# Side-chain swaps in a minibinder against an isoleucine patch protein

The target was a carbonic anhydrase/acetyltransferase-like protein of the isoleucine patch superfamily, and the starting design was a 63-residue helical minibinder. All structures and binding outcomes here were predicted by computer, and none was measured experimentally.

Target sequence: MLIEHRGSVPTVHDSAYVAPSAVLCGDVVVGPGSRVLHGAVVTAEDGQVRIGRDVVIMENAVVKGRARHPVVIGDSVLVGPHAHVNGAEIRSGAFVATGASLFPGSVIGNGAEIRVNGVVQVNTTIDAGSVVPIGWVAVGTPATVRSPDQHRDIWVVQRELDFPGTVYGVPHGTSMRGIMESQSAFYGAHRDDTVVGAEPETTQAPREASDPLHDEAPDHELPLEQVERHHDGQLEDYADELLVPEHDPAR

Starting design: NSNLSEEEVERLIEEYIEILRELKPKLSEEDFSELVELFMEELSESGRNRFAVKAHDVKYGYD

Predicted starting complex, target first:
Amino acid sequence: MLIEHRGSVPTVHDSAYVAPSAVLCGDVVVGPGSRVLHGAVVTAEDGQVRIGRDVVIMENAVVKGRARHPVVIGDSVLVGPHAHVNGAEIRSGAFVATGASLFPGSVIGNGAEIRVNGVVQVNTTIDAGSVVPIGWVAVGTPATVRSPDQHRDIWVVQRELDFPGTVYGVPHGTSMRGIMESQSAFYGAHRDDTVVGAEPETTQAPREASDPLHDEAPDHELPLEQVERHHDGQLEDYADELLVPEHDPAR
Amino acid sequence: NSNLSEEEVERLIEEYIEILRELKPKLSEEDFSELVELFMEELSESGRNRFAVKAHDVKYGYD
């Protein structure tokens, strides 16, 4: 299903395949020979998604661009089932396995492998031909690849990466309430989305009586409560699950 | 280079894209991709991302 969002319509090369249950939304380009499989969701938001030649986006993968962090996928790339690709650059010949997660500003070098459930953190570059092992976390600049049980070591680096600014586009220290007000407003732009190639609405009497009200019934505006300027454990609560004793870094 | 103004970054992106357009018919795909990578190393994070989209569009003739 192709969706116009923010005035942009997806472009699909004639030799590409997009499954009926796949969603392409906004400024998305799918190159020659590429396949977007069932349940995959490819959204550009206020930015872009560019998919090169002979790329396969597997079932239920999520690919999300943003203006500050577009998604650019080169040639001959596999994006595995349930993978999460958020604001990442994936260079040609790379392999992104089942359930892998790529965060905004990450770069996956030519022929690199992000194995099953591997994680590449914000603004982290994986060198060409390098491997992130199953369930491991790549973080920092220069990148270090750490076991998930090295939670404290991961958190120390991750804490300094300005995750709120990179992922949510909000100042450091913004409360969860402030973040979610920002995110709700941002994703609210989808209320104006249209399905490409859908039949025009008709003015038939039974449908005309009710359809516009249902389609245009937004959530009520809620008054902003008094804003507390800080909340303990906001984004740090998100990361606290990663706190574990350090492990010997010898490898 | 990483301390360039936003206006200077934009001018540099335009210069790099023009070079890519001129050289595309003269370069192999590998040499084109290597040149793109070299230009990206000269750009800030924000400039790199905008450049990467435009470079992709040059590669496939969308611009």

The binder met the target mainly through helix 3. Its Asn49 and Val53 rested on target Pro70, His56 lay against target Arg50, Ile51 and Val72, and Tyr60 covered target Pro32 and Gly52. Binder Asp57 and Lys59 formed salt bridges with target Arg50 and Asp75, respectively. From helix 2, Glu37 paired with target Arg91, while Glu29 sat near the like-charged target Asp75.

Each trial applied its swaps to the running best, initially this design, and was compared with it.

## Helix 3 and the target's Pro70 loop

Trial 1, Leu38→Ala/Glu45→Asn/Asn49→Ser, left predicted binding about the same and was not kept. Binder Ser49 still touched target Pro70 but lacked the asparagine's hydrogen bond to the backbone of target Arg68, suggesting that bond was dispensable. Position 38 had no lasting contact, and position 45 lost only a marginal one.

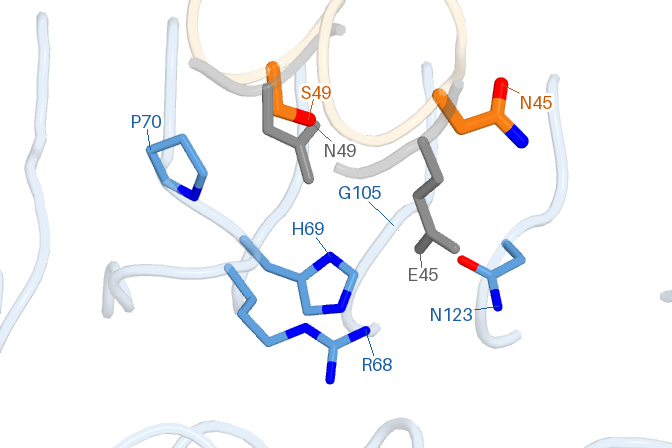
Asn49→Ser and Glu45→Asn near target Arg68, His69, Pro70 and Asn123, with old side chains gray, new ones orange and target residues blue. Here and below, any dashes link polar atoms that lie close in one sampled model; the text counts only contacts that most of the models share.

With Asn49→Met/Ala52→Phe/Tyr60→Val in trial 2, the modelled interface deteriorated sharply. No reliable binding arrangement emerged. Valine could not reproduce binder Tyr60's ring contacts or its hydrogen bond to target Asp75, and phenylalanine may have been too bulky beside target Val72, but the effects could not be separated.

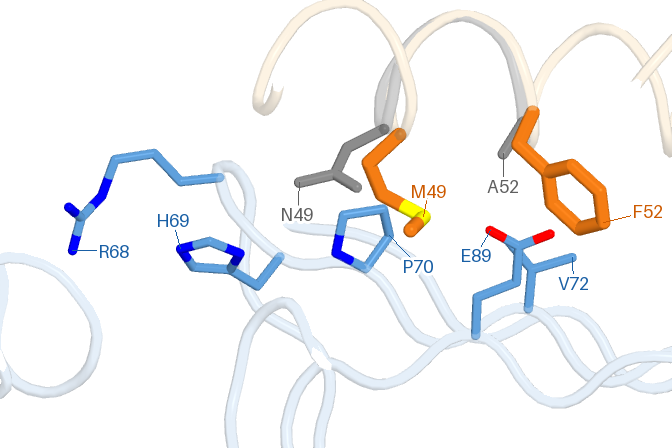
Asn49→Met and Ala52→Phe, overlaid on the earlier design's pose, with target Arg68, Pro70, Val72 and Glu89.

Trial 3 made Asn49→Gln alone and came out level in the prediction, so the running best stood. The longer amide stayed on target Pro70 and hydrogen-bonded to target His69 instead of the Arg68 backbone, apparently an even exchange.

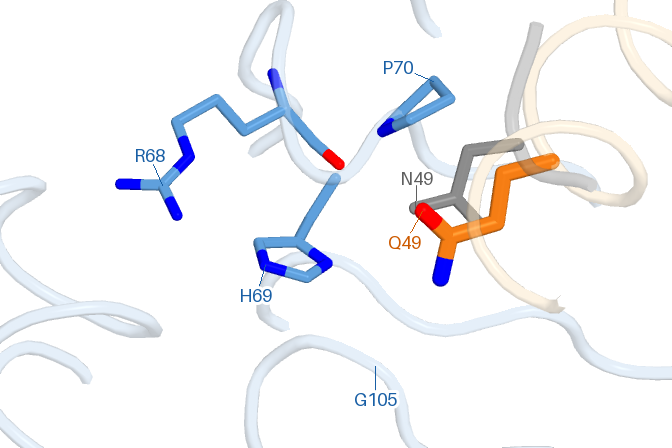
Asn49→Gln beside target Arg68, His69 and Pro70.

Asn49→Ala/Asp57→Tyr/Tyr62→Leu, in trial 4, was predicted to impair binding severely, and the binder could not be placed with confidence. Position 49 had already tolerated a small residue. A likelier cause was the loss of binder Asp57's salt bridge to target Arg50, although the swap at position 62, next to target Val29, might also have contributed.

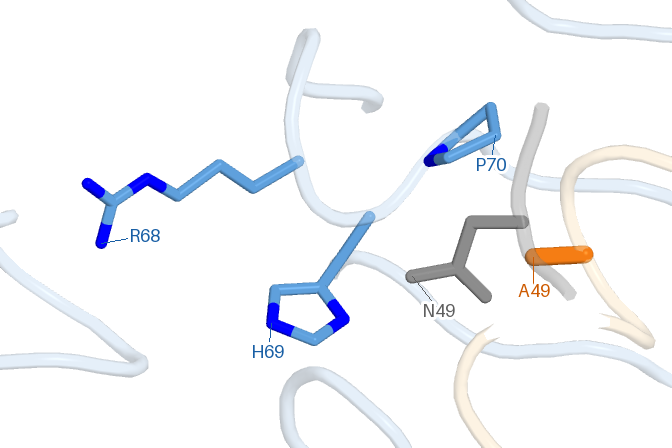
Asn49→Ala beside target Arg68, His69 and Pro70.

## The target's strand face and its surroundings

In trial 5, His56→Phe improved the modelled interface and gave a new running best. Phenylalanine kept the histidine's contacts with target Arg50, Ile51 and Val72, and also reached target Val29 and Gly52. A slightly larger, nonpolar ring probably suited this largely hydrophobic patch better than a polar imidazole.

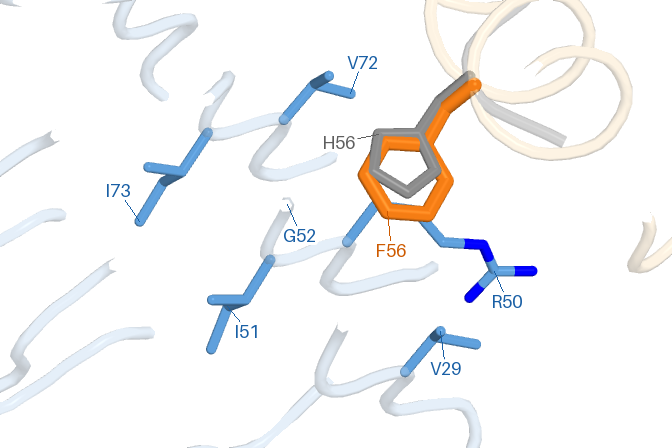
His56→Phe among target Val29, Arg50, Ile51, Gly52 and Val72.

Trial 6, Glu29→Asp/Val36→Ala/Asn49→Gln, came out ahead in the prediction, and all three swaps were carried forward. Binder Gln49 hydrogen-bonded to target His69 and lay against both it and Pro70, while binder Ala52 settled onto target Val72. Asp29 gave up a salt bridge that Glu29 had made with target Arg53 in the running best, yet remained near target Asp75. Position 36 stayed off the target. Since Gln49 alone had been neutral earlier, no single swap could be credited.

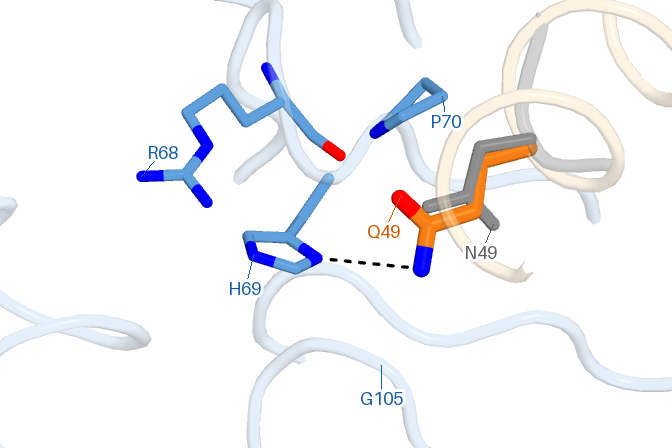
Asn49→Gln with target Arg68, His69, Pro70 and Gly105.

Ala52→Phe/Val53→Asp/Asp57→Glu fell far behind in the prediction in trial 7. The binder's position became uncertain. Aspartate put a charge where binder Val53 had nestled among target Gln48, Arg50 and Pro70, and phenylalanine may have crowded target Val72. Glu57 retained the negative charge, though its extra length might have disturbed the pairing with target Arg50.

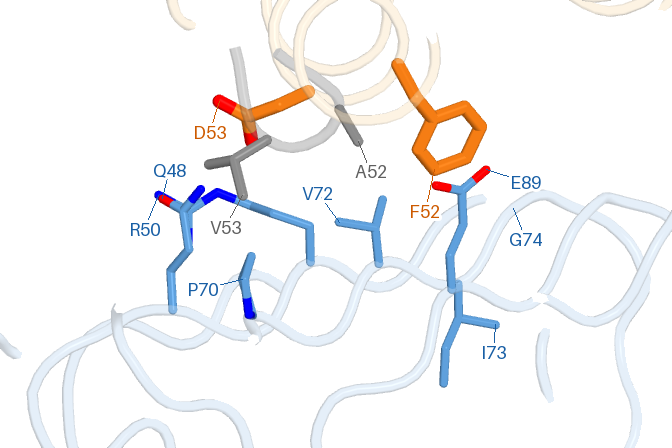
Ala52→Phe and Val53→Asp near target Gln48, Arg50, Pro70 and Val72.

Trial 8 introduced Asp29→Glu/Phe56→Lys/Tyr60→Pro, and the modelled interface deteriorated greatly, leaving no dependable pose. Glu29 had been accommodated before, so the loss of both aromatic rings was the probable cause. Lysine brought a positive charge to a hydrophobic patch beside target Arg50, while proline removed the tyrosine's hydrogen bonds and could distort helix 3.

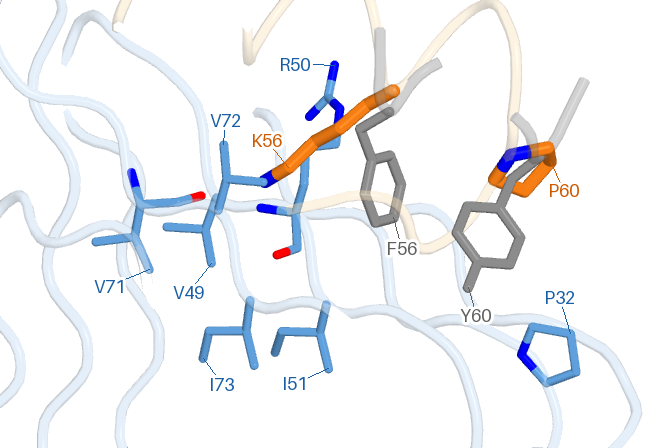
Phe56→Lys and Tyr60→Pro, overlaid on the earlier design's pose, with target Pro32, Arg50, Ile51 and Val72.

## Helix 1 and the flank toward target Glu89 and Asn123

Leu12→Lys, in trial 9, had no appreciable effect on predicted binding and was not retained. Neither side chain at this helix 1 position engaged the target.

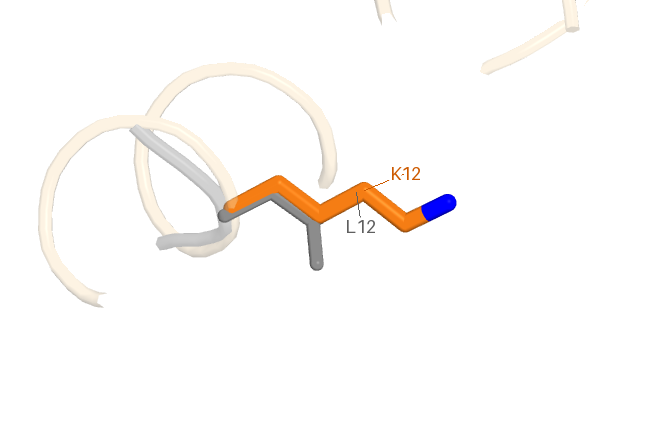
Leu12→Lys, with no target residue close enough to be drawn.

Trial 10, Met40→Ile/Ala52→Arg/Phe56→Ile, was predicted to impair binding heavily. No trustworthy complex was obtained. Although hydrophobic, isoleucine probably could not span the surface from target Val29 to Val72 as binder Phe56 had. Arginine added bulk and charge where alanine had fitted against target Val72. Binder Met40 had only grazed target Glu89 and Arg91.

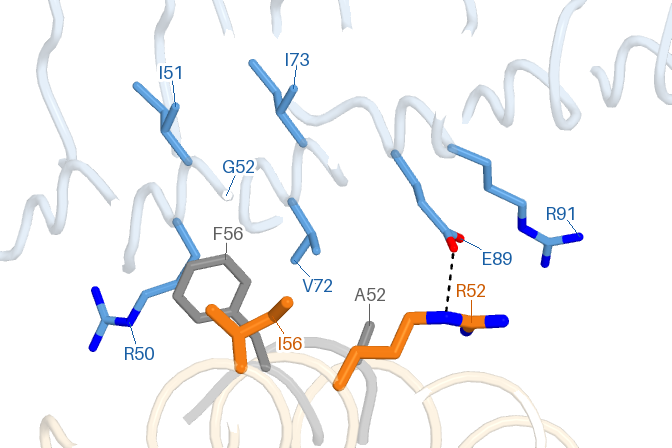
Phe56→Ile and Ala52→Arg near target Arg50, Ile51, Val72 and Glu89.

The modelled interface was essentially unchanged by Glu45→Ile in trial 11, and the swap was dropped. Both side chains leaned on target Asn123, so this contact seemed not to depend on charge. New contacts from binder Met40 to target Glu89, and from binder Gln49 to the target Gly87 backbone, brought no evident benefit.

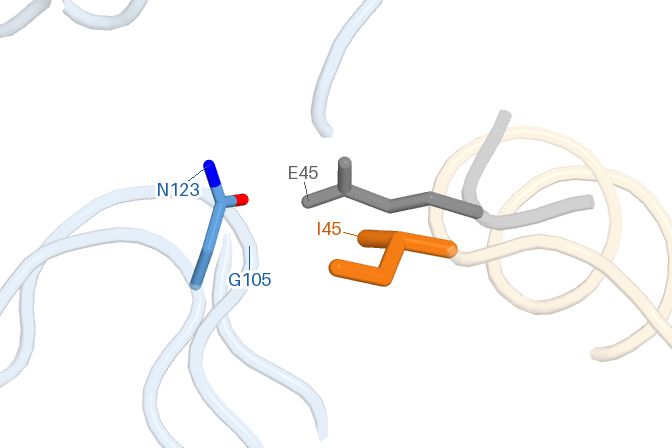
Glu45→Ile beside target Gly105 and Asn123.

In trial 12, Glu37→Ser/Arg48→Tyr/Asp57→Gly came out far behind in the prediction, without a credible binding mode. The swaps removed the salt bridges from binder Arg48 to target Glu89 and from binder Asp57 to target Arg50, along with the side chain that had reached target Arg91 and Asn110. Glycine may also have loosened helix 3. Asp57 was again a suspect, but not the only one.

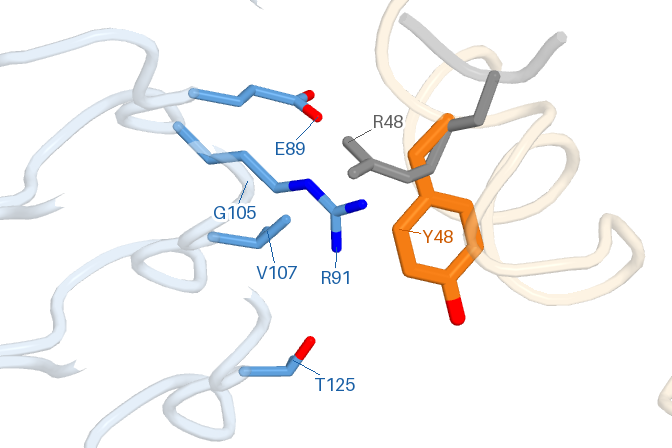
Arg48→Tyr near target Glu89, Arg91 and Val107.

## Helix 2 and the binder's ends

Trial 13, Ser33→Glu/Glu34→Lys/Tyr62→Leu, was predicted to improve binding and became the running best. Binder Glu33 hydrogen-bonded to target Ser92, which the shorter serine had not done, though it also approached the like-charged target Asp75. Position 34 remained out of contact. Binder Leu62 kept the tyrosine's contact with target Val29 but not with Thr11, and binder Glu37 lost its hydrogen bond to target Asn110. The new bond may have helped, but no swap was tested alone. Leucine's acceptance at position 62 also strengthened the case against Asp57→Tyr in trial 4.

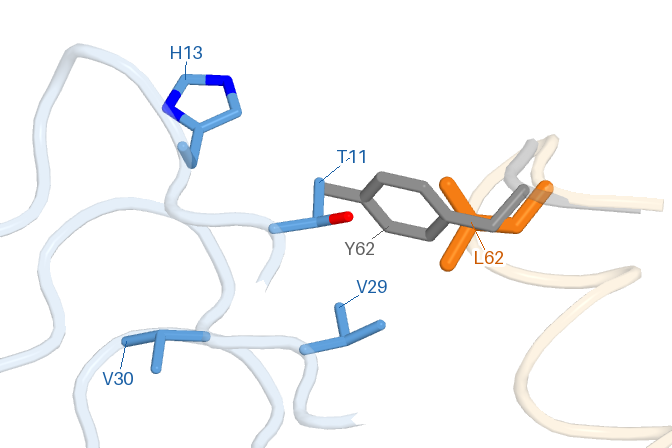
Tyr62→Leu beside target Thr11, His13 and Val29.

Leu4→Tyr/Glu37→Asn/Leu38→Lys finished level in the prediction in trial 14 and was not adopted. Binder Asn37 stayed against target Arg91 and hydrogen-bonded to it and to target Asn110, while positions 4 and 38 had no stable contacts. The extra hydrogen bonds may have added little because such polar groups can bond equally well to water.

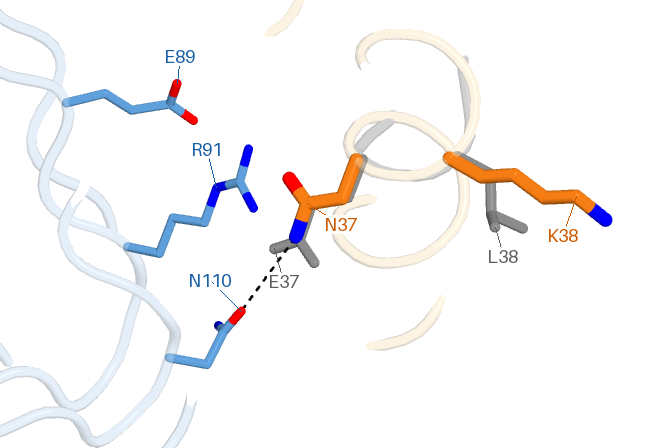
Glu37→Asn and Leu38→Lys near target Glu89, Arg91 and Asn110.

With Leu4→Tyr/Glu37→Asn/Met40→Ile in trial 15, the modelled interface deteriorated. Binder Met40 had rested on target Glu89, whereas the shorter, branched isoleucine only brushed Glu89 and Arg91. Asn37 touched target Arg91 without hydrogen-bonding to it. The other two swaps had been tolerated in trial 14, which pointed to Ile40 without isolating it.

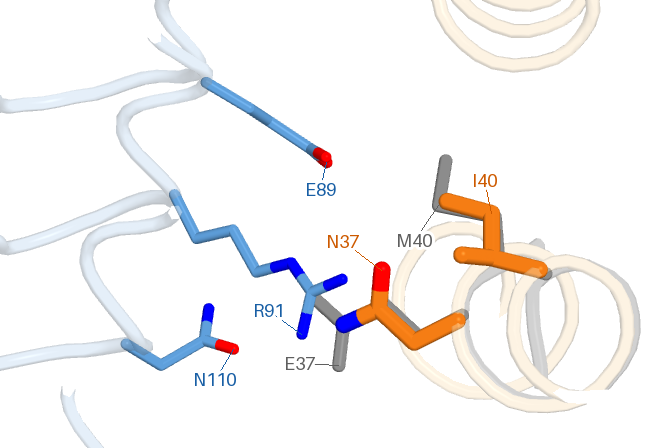
Glu37→Asn and Met40→Ile near target Glu89, Arg91 and Asn110.

Trial 16, Asn1→Ser/Glu37→Asn/Glu45→Ile, neither improved nor impaired predicted binding, so the running best remained. Binder Asn37 again hydrogen-bonded to target Arg91 and Asn110, Ile45 stayed on target Asn123, and position 1 was uninvolved. Gains at the rim may have been offset by binder Val53 losing touch with target Arg50.

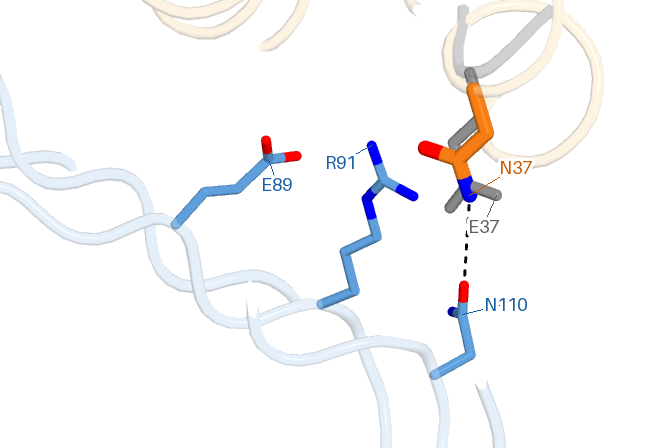
Glu37→Asn with target Glu89, Arg91 and Asn110.

On its own in trial 17, Glu37→Asn left the modelled interface about as good as before and was not kept. Asparagine lay against target Arg91 as glutamate had, indicating that the negative charge was not required. Binder Glu33 escaped its like-charge contact with target Asp75, to no apparent advantage.

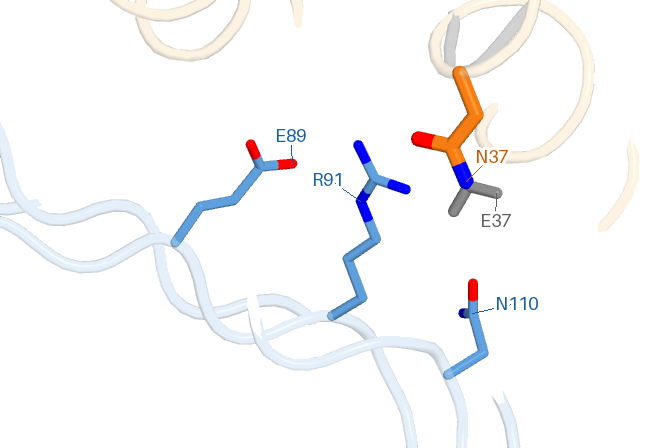
Glu37→Asn alone, beside target Glu89, Arg91 and Asn110.

Trial 18, Phe32→Tyr/Glu37→Asn/Arg48→Ser, also tied in the prediction and did not replace the running best. Binder Asn37 contacted target Arg91 and hydrogen-bonded to Asn110. Positions 32 and 48 had no persistent contacts before or after, so binder Arg48's earlier salt bridge to target Glu89 was no longer a fixture of this interface.

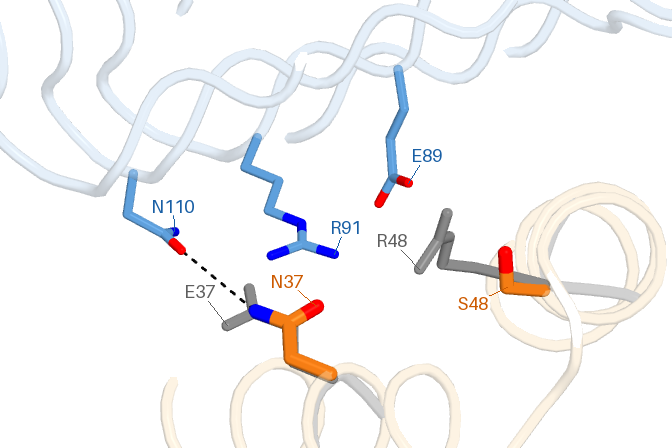
Glu37→Asn and Arg48→Ser near target Glu89, Arg91 and Asn110.

## The final design and the target's preferences

The overall best was the design from trial 13, carrying Glu29→Asp/Ser33→Glu/Glu34→Lys/Val36→Ala/Asn49→Gln/His56→Phe/Tyr62→Leu. It came out far ahead of the start in the prediction, with a confidently modelled interface.

Final design: NSNLSEEEVERLIEEYIEILRELKPKLSDEDFEKLAELFMEELSESGRQRFAVKAFDVKYGLD

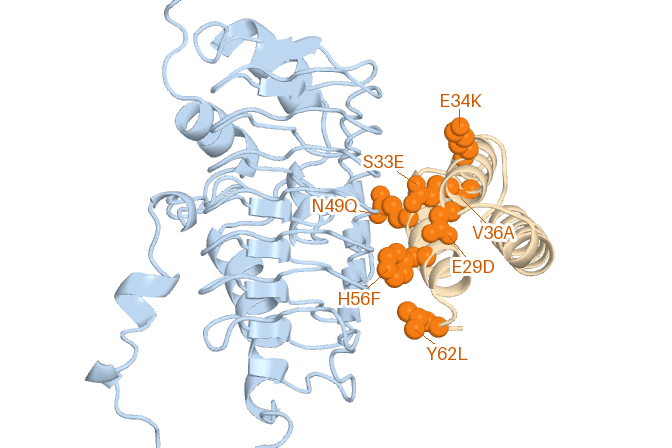
The final complex, with the target pale blue, the binder pale orange and side chains that differ from the start as orange spheres.

The predictions favored an interface carried by helix 3. The clearest preference, and the only gain traced to one swap, was for phenylalanine at binder position 56, spread over target Val29, Arg50, Ile51, Gly52 and Val72. Around it, they favored a small Ala52 against target Val72, a hydrophobic Val53 by target Pro70, Asp57 paired with target Arg50, and Tyr60 covering target Pro32 and hydrogen-bonding to Asp75 and the Arg53 backbone. The evidence for these four came from combined swaps. Binder Lys59 kept its salt bridge to target Asp75 but was never varied.

The rim was more permissive. Binder position 49 accepted small or amide side chains, 37 glutamate or asparagine, 45 charged, polar or hydrophobic residues, and 62 leucine or tyrosine. Glu33 near target Ser92 and a long, flexible Met40 on target Glu89 were tentative preferences, and additional rim hydrogen bonds did not reliably help. The changes to avoid, on these predictions, were bulk at binder position 52, charge at 53 or 56, replacement of Asp57, and loss of the aromatic ring at 56 or 60.